# Designing a minibinder against a DUF192 protein

The target is a DUF192 domain-containing protein from Cyanobacteriota, possibly one domain of a longer chain. Its site combines proline-rich loops with a largely hydrophobic helix near the N-terminus.

Target sequence: MRIPPINYALGVGLMLLLGCSSVTPTSSGVSPTAPFESTEPTNQPIAQSPEPQAGQAQVLPISAEATINGQLIQLEVAATPEQQAKGLMYRPPLPDDRGMLFLFNPPRFTRFWMKNTPSPLDMIFLRNGEVRAIVADVPPCEADPCPTYGPDTPTQIDQVIELRAGRASELGLEVGDRLEIRFLEQP

Starting binder, 66 residues in two helices: NDEDKNEILAILYAIVLKMYKKAVARLKELKAADDEEDEEAQEEKEILKKEIYAANEFFRKLAQGL

Structure prediction before any mutation:
């Protein structure tokens, strides 16, 4: 029983084309490839490429909360693309009363991954306050390519809550539940 | 219009997700077999990794709202 490779090849080709049209900064950031050579005159350090520093966790303000079956969960809010890309990367396990809320406006088809995320998580996908999917006990990504997780059916999502693994079950969350998320006043 | 665009994206999501799940499951089987001497298996692993990468790029663009 063989999966025909032609379908996968066509899928790969299509994906690459979409990727190229969306992210083509052949601006290359290669401003000064020219001369790392010879003429280093002084005590000035050699210019180095900016490297992302592994192990930098993001800690965001607690600016939302949810009460789930009588238990208060305080939420760090990831609203910008940069905050969402970092998420809970490099974080130790969250306390039972903490989570991260991801906001998508407008709603989108979205999937999450565990790249650089050493603590297992539960992922709760919401639309208009309704739980549309729960992906529980998501393990860290051990090797590229990292798996992605999300709804098994095409549903647009406007919020995602990440909790430590096992927490969604402890809270009794089920698909179809309605959650009220209260945003806290700005400082 | 935006409803037609979202309907098309929903169809593509379902198609790509089905392909993605098959690729992930097959790659897991090949890794569990741990047969480094099987050249056909090693070639299939690389094809599957490329398919998974392509699917993940599609999902990333959907999450960006593009």
């Amino acid at each position: 029983m063989r999966i025909p490779p032609i379908n996968y090849a066509l899928g790969v080709g299509l994906m690459l084309l979409l990727g190229c049209s969306s992210v083509t900064p052949t601006s290359s950031g290669v401003s000064p490839t020219a001369p790392f050579e010879s003429t280093e005159p002084t005590n000035q350090p050699i210019a180095q490429s900016p490297e992302p520093q592994a192990g930098q966790a993001q800690v965001l303000p607690i600016s939302a909360e949810a009460t789930i079956n009588g238990q208060l969960i305080q939420l760090e809010v990831a609203a910008t693309p940069e905050q969402q890309a970092k998420g809970l990367m490099y974080r130790p396990p969250l306390p039972d009363d903490r989570g991260m809320l991801f906001l998508f406006n407008p709603p989108r088809f979205t999937r999450f991954w565990m790249k650089n995320t050493p603590s297992p998580l539960d992922m709760i996908f919401l639309r208009n306050g309704e739980v549309r999917a729960i992906v529980a006990d998501v393990p860290p990504c051990e090797a590229d390519p990292c798996p992605t997780y999300g709804p098994d059916t095409p549903t647009q999502i406007d919020q995602v809550i990440e909790l430590r693994a096992g927490r969604a079950s402890e809270l009794g969350l089920e698909v179809g539940d309605r959650l009220e998320i209260r945003f806290l006043e700005q400082p | 219009n935006d409803e037609d665009k979202n309907e098309i994206l929903a169809i593509l999501y379902a198609i790509v997700l089905k392909m993605y799940k098959k690729a992930v499951a097959r790659l897991k089987e090949l890794k569990a077999a741990d047969d480094e001497e099987d050249e056909e298996a090693q070639e299939e692993k690389e094809i599957l990794k490329k398919e998974i990468y392509a699917a993940n790029e599609f999902f990333r663009k959907l999450a960006q709202g593009l």

All structures and outcomes here are computed rather than measured, so real binding may differ.

Each candidate modifies the working design, meaning the best so far, and its replacements are dropped unless stated otherwise. Residues belong to the binder unless marked as the target's.

## 1. L62P

Problem: L62, in helix 2, rests against target F109. What does L62P do?

Solution: Predicted binding is weaker. The binder cannot be placed reliably, so its contacts are uncertain. Proline lacks a backbone amide hydrogen and probably disrupts the helix.

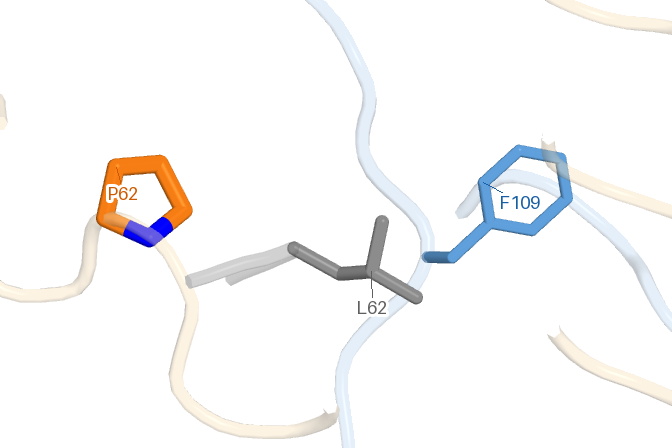
L62P overlaid on the earlier pose beside target F109, with the old side chain gray, the new one orange and target residues blue. Only one of the repeated predictions is pictured each time, with dashes for its possible hydrogen bonds; a bond that most other predictions lack is treated as absent in the text.

## 2. A14G and A54T

Problem: A14 in helix 1 grazes target P154, while A54 in helix 2 has no stable partner. How do A14G and A54T fare?

Solution: The pair is predicted to weaken binding. The binder shifts, and neither new residue holds a contact. Glycine and threonine both favor helices less than alanine, a plausible cause.

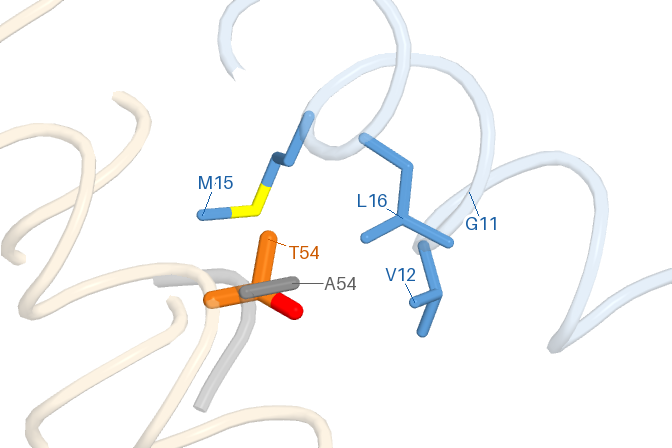
A54T near target G11, V12, M15 and L16.

## 3. Y53R and A63N

Problem: In helix 2, Y53 touches target P145. A63 touches target T110, and its backbone hydrogen-bonds to target R108 and F109. What follows from Y53R and A63N?

Solution: Predicted affinity is much higher, and both replacements enter the working design. R53 keeps the proline contact and adds a salt bridge to target D144. N63 trades the bond to target F109 for bonds to target T110 and the target R111 backbone. These polar links probably outweigh N56 slipping off target T148, though their shares cannot be separated.

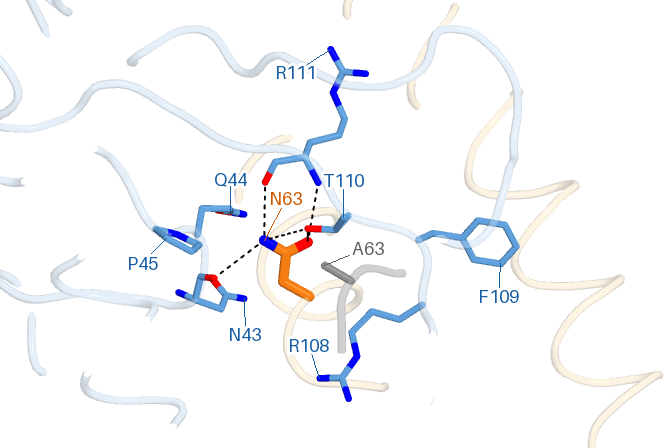
A63N beside target R108, F109, T110 and R111.

## 4. V16L and F59Y

Problem: V16 in helix 1 lacks a lasting contact, and F59 in helix 2 lies against target R111. What happens with V16L and F59Y?

Solution: Predicted binding is much weaker. L16 finds no partner and Y59 still meets target R111, but L17 loses that arginine. The added bulk may push the binder out of position.

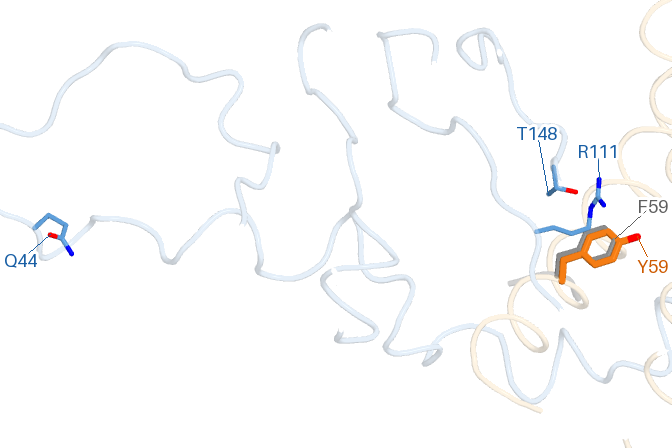
F59Y with target R111 and T148.

## 5. Y13H and Y20N

Problem: In helix 1, Y13 nestles among target F109, R111, T153 and P154, hydrogen-bonding to that arginine and the target P151 backbone. Y20 bonds to the target T148 backbone. What do Y13H and Y20N do?

Solution: Predicted affinity is lower. H13 retains only target F109, and N20 just brushes target T148. Other contacts rearrange as the binder moves. The shorter side chains probably cannot span the gaps the tyrosines fill.

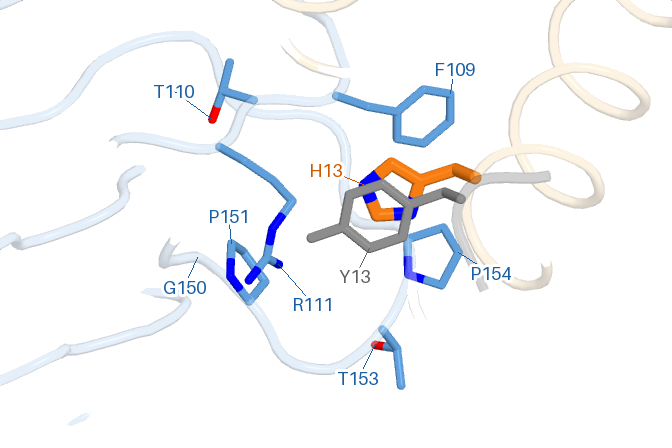
Y13H among target F109, R111, P151, T153 and P154.

## 6. L17I and K49H

Problem: L17 in helix 1 contacts target R111 and D152, and K49 in helix 2 contacts target P145. How does a candidate with L17I and K49H compare?

Solution: It is predicted to bind far more weakly. I17 loses target D152, H49 keeps the proline contact, and F59 gains target T148. Isoleucine's branching near the backbone may fit poorly, but these modest changes hardly explain so large a drop.

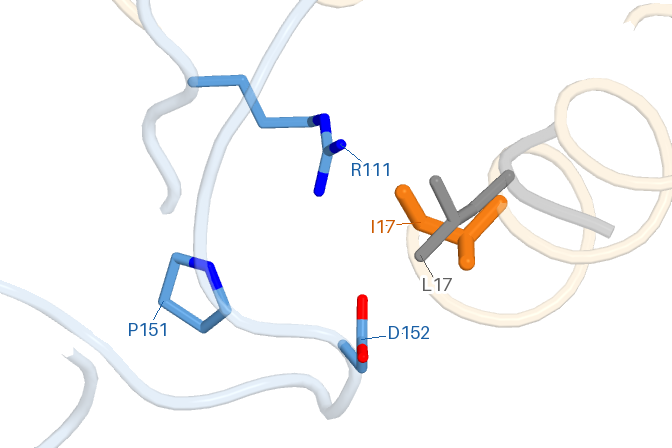
L17I beside target R111, P151 and D152.

## 7. M19L and R60L

Problem: M19 in helix 1 now has no regular partner, while R60 in helix 2 touches target N43. What is the effect of M19L and R60L?

Solution: Predicted binding is stronger, and both are kept. In an adjusted pose, L19 lightly touches target L10 and L14, while L60 has no stable contact. Leucine may suit the target's hydrophobic helix, although such faint contacts leave the cause unclear.

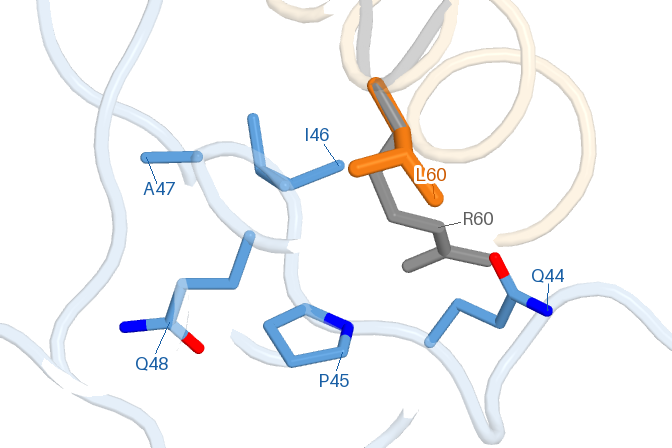
R60L near target Q44, P45 and I46, with the old binder overlaid on the new pose.

## 8. N6Q and N56L

Problem: N6 in helix 1 hydrogen-bonds to target Q156, and N56 in helix 2 to the target C146 backbone. What comes of N6Q and N56L?

Solution: Predicted affinity falls sharply. Q6 preserves its bond, but L56 instead leans on target T148, and K49 leaves target P145. Leucine's side chain cannot hydrogen-bond, making it the likelier cause.

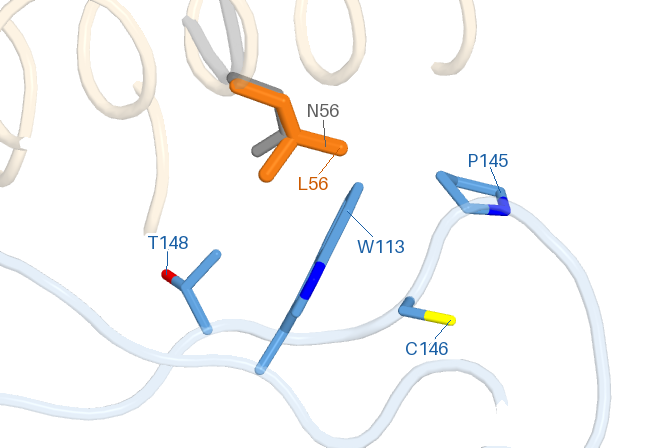
N56L near target W113, P145, C146 and T148, with the old binder overlaid on the new pose.

## 9. E57K

Problem: E57 in helix 2 makes no consistent contact. Does the charge reversal E57K matter?

Solution: Predicted binding is about the same. V16 reaches target L14 as the binder shifts, but K57 remains unpaired, which probably makes its charge unimportant.

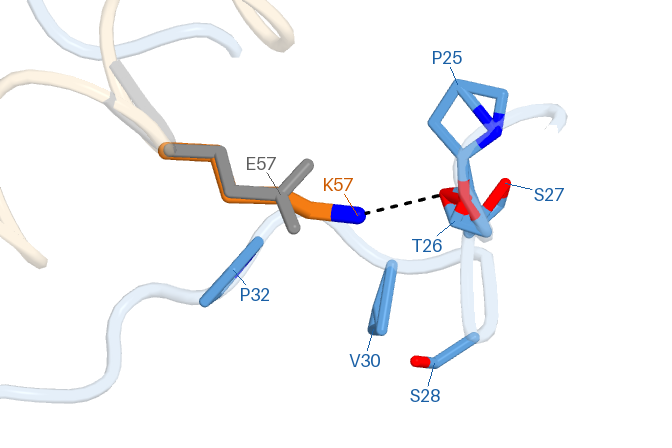
E57K near target T26, S27 and S28, with the old binder overlaid on the new pose.

## 10. K49W and G65E

Problem: K49 sits against target P145, and G65, in the binder's tail, skims target R108. What do K49W and G65E bring?

Solution: They are predicted to weaken binding greatly. W49 covers target D144 and P145 and bonds to that aspartate's backbone, while E65 remains peripheral. N56 gains target T148, but R53 loses target P145, suggesting that tryptophan crowds its neighbor.

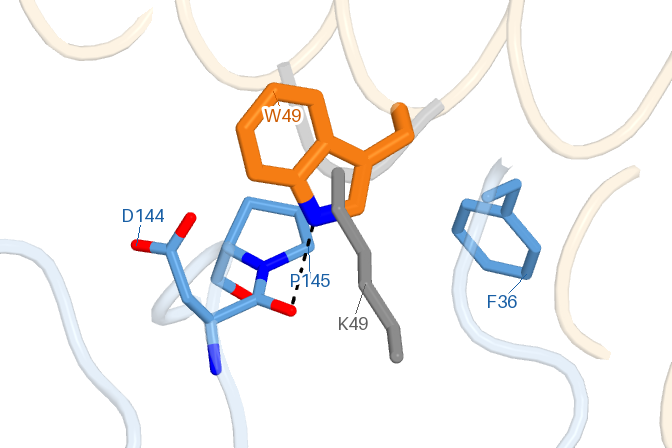
K49W with target F36, D144 and P145.

## 11. K49R and E57D

Problem: K49 touches target P145, and E57 has no partner. How do K49R and E57D fare?

Solution: Predicted affinity hardly changes. Despite a shifted pose, R49 keeps the proline contact and D57 stays free. Preserving both charges probably makes this pair easy to accommodate.

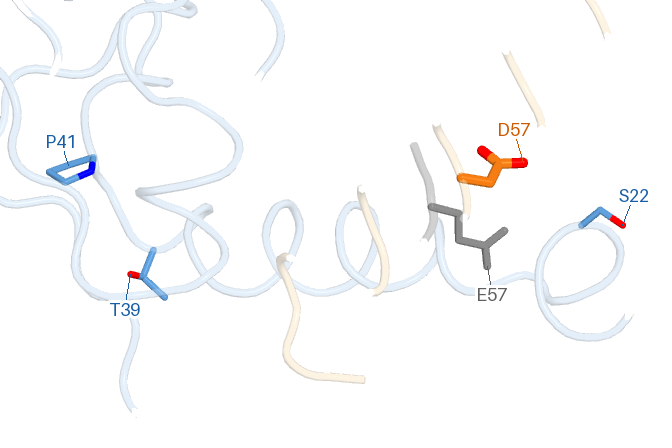
E57D near target S22, T39 and P41.

## 12. A14I and G65R

Problem: A14 now rests on target P154, and G65 grazes target R108. What happens with A14I and G65R?

Solution: Predicted binding is weaker. The binder moves but both positions keep their partners, so contacts offer little explanation. Isoleucine may be too bulky, or R65 may repel target R108.

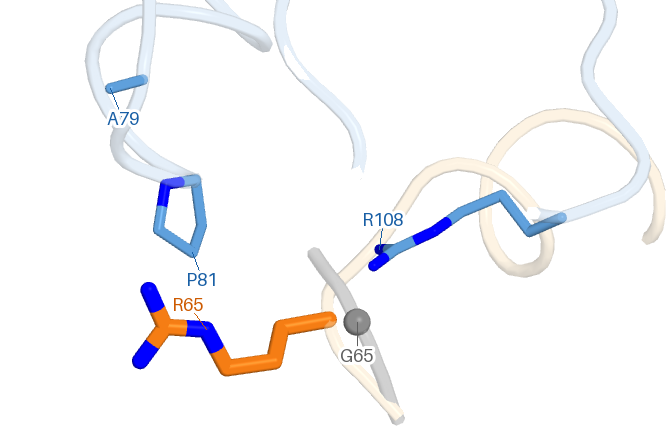
G65R near target A79, P81 and R108.

## 13. V24W

Problem: V24 in helix 1 has no sustained contact with the target. What does V24W do?

Solution: It is predicted to strengthen binding and joins the working design. W24 lies against target P145 and P147, and its broad aromatic ring likely suits these prolines. As the binder resettles, V16 meets target L14 and F58 meets target L18, while R53 releases target P145.

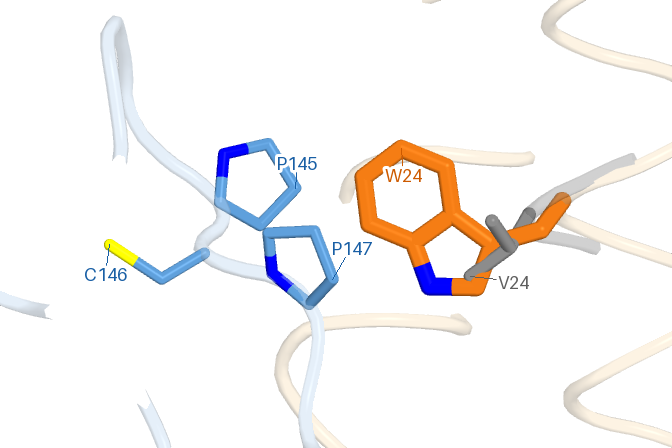
V24W beside target P145, C146 and P147.

## 14. E44Y and N63Y

Problem: E44 in helix 2 is unengaged, while N63 hydrogen-bonds to target R108, T110 and R111. What follows from E44Y and N63Y?

Solution: Predicted affinity is lower. Y44 only brushes target Y8. Y63 reaches target Q84 and F104 but gives up target T110 and R111. N6 also loses target Q156, and L60 loses a contact it has acquired with target W113. Tyrosine may be too large for asparagine's niche.

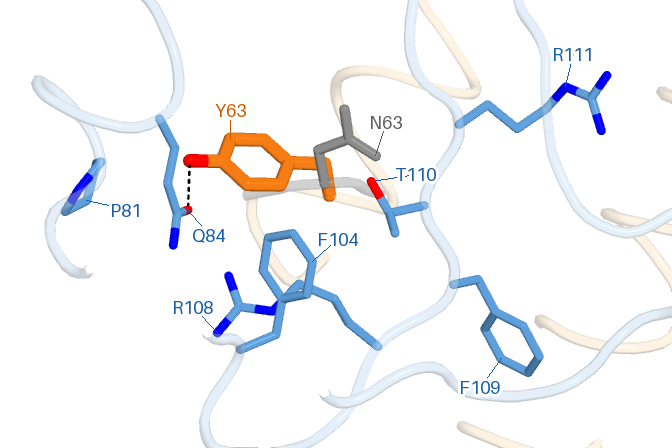
N63Y among target Q84, F104, R108, T110 and R111.

## 15. L17A and N63I

Problem: L17 contacts target D152, and N63 bonds along the target's R108–R111 loop. How do L17A and N63I compare?

Solution: Predicted binding is far weaker. A17 loses contact, I63 stays on the loop without the bonds to target T110 and R111, and L60 leaves target W113. Lost reach and lost polarity may both contribute.

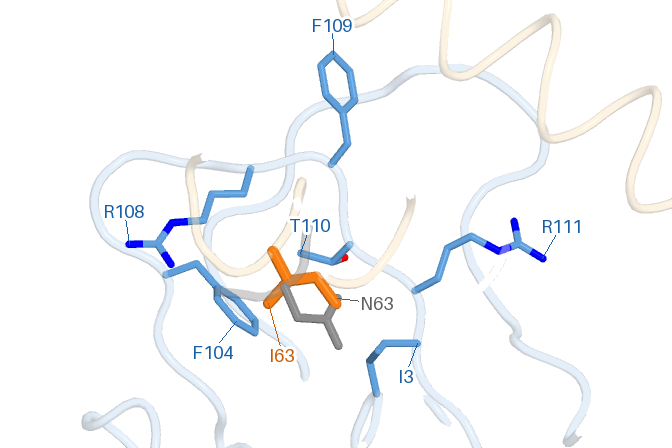
N63I beside target R108, F109, T110 and R111.

## 16. E51Q and G65E

Problem: E51 in helix 2 lies against target G11, and G65 skims target R108. What is the effect of E51Q and G65E?

Solution: Predicted affinity is essentially unchanged. Q51 grazes target P5, E65 meets target P106, and N63 loses its bond to target T110. Gains and losses may cancel.

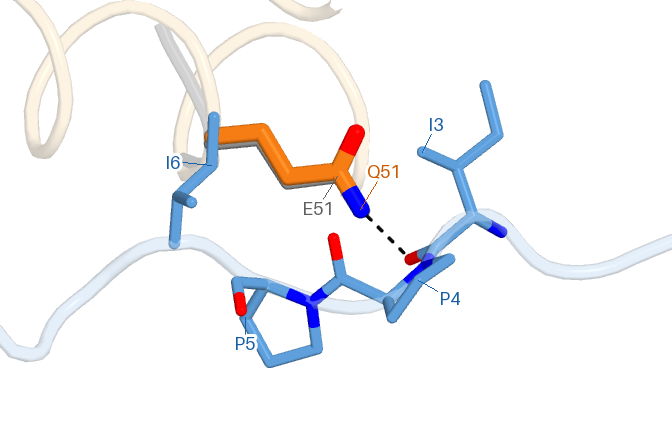
E51Q near target P4, P5 and I6, with the old binder overlaid on the new pose.

## 17. N6S and R26L

Problem: In helix 1, N6 bonds to target Q156, and R26 has no stable partner. What do N6S and R26L do?

Solution: Predicted binding stays level. Serine's hydroxyl can evidently stand in for the amide, as the bond persists. L26 touches target I3, apparently adding little.

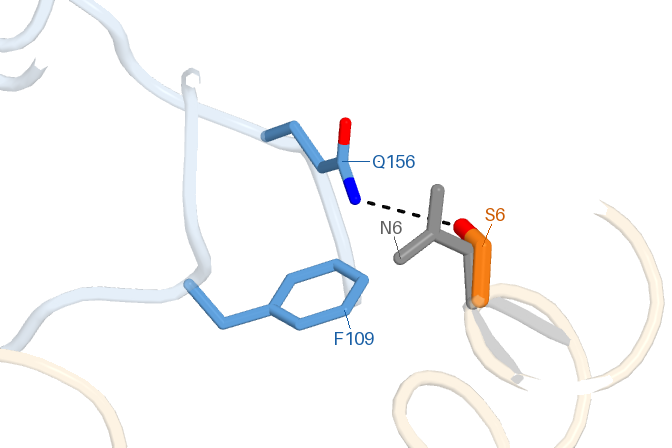
N6S with target F109 and Q156, with the old binder overlaid on the new pose.

## What this target wants from a binder

The best design is candidate 13, carrying M19L, V24W, Y53R, R60L and A63N. Its modelled interface is confident, and its predicted binding is far stronger than the starting design's.

Final sequence: NDEDKNEILAILYAIVLKLYKKAWARLKELKAADDEEDEEAQEEKEILKKEIRAANEFFLKLNQGL

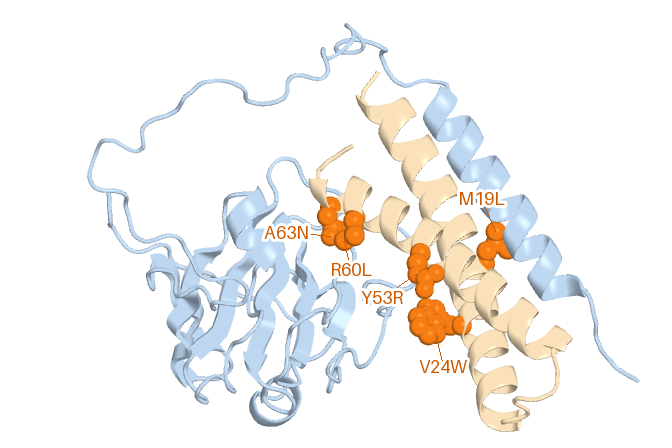
The final complex, target pale blue and binder pale orange, with replaced side chains as orange spheres.

On helix 1, the predictions favor aromatics facing the target's loops: tyrosines at 13 and 20, and tryptophan at 24 against target P145 and P147, the only gain traced to a single replacement. Between them, they favor a small alanine at 14 and leucine at 17. V16 and L19, with F58 on helix 2, offer nonpolar surfaces to the target's helix.

On helix 2, they favor arginine at 53 for target D144, asparagines at 56 and 63 for hydrogen bonds to the target backbone, and phenylalanine at 59 against target R111. Position 49 accepts lysine or arginine, 6 accepts asparagine or serine, and 57 tolerates either charge.

The predictions disfavor proline at 62, shorter side chains at 13 and 20, rings at 49, and hydrophobic or bulky substitutes for N56 and N63. Most of these lessons come from paired replacements, so individual contributions remain inferred.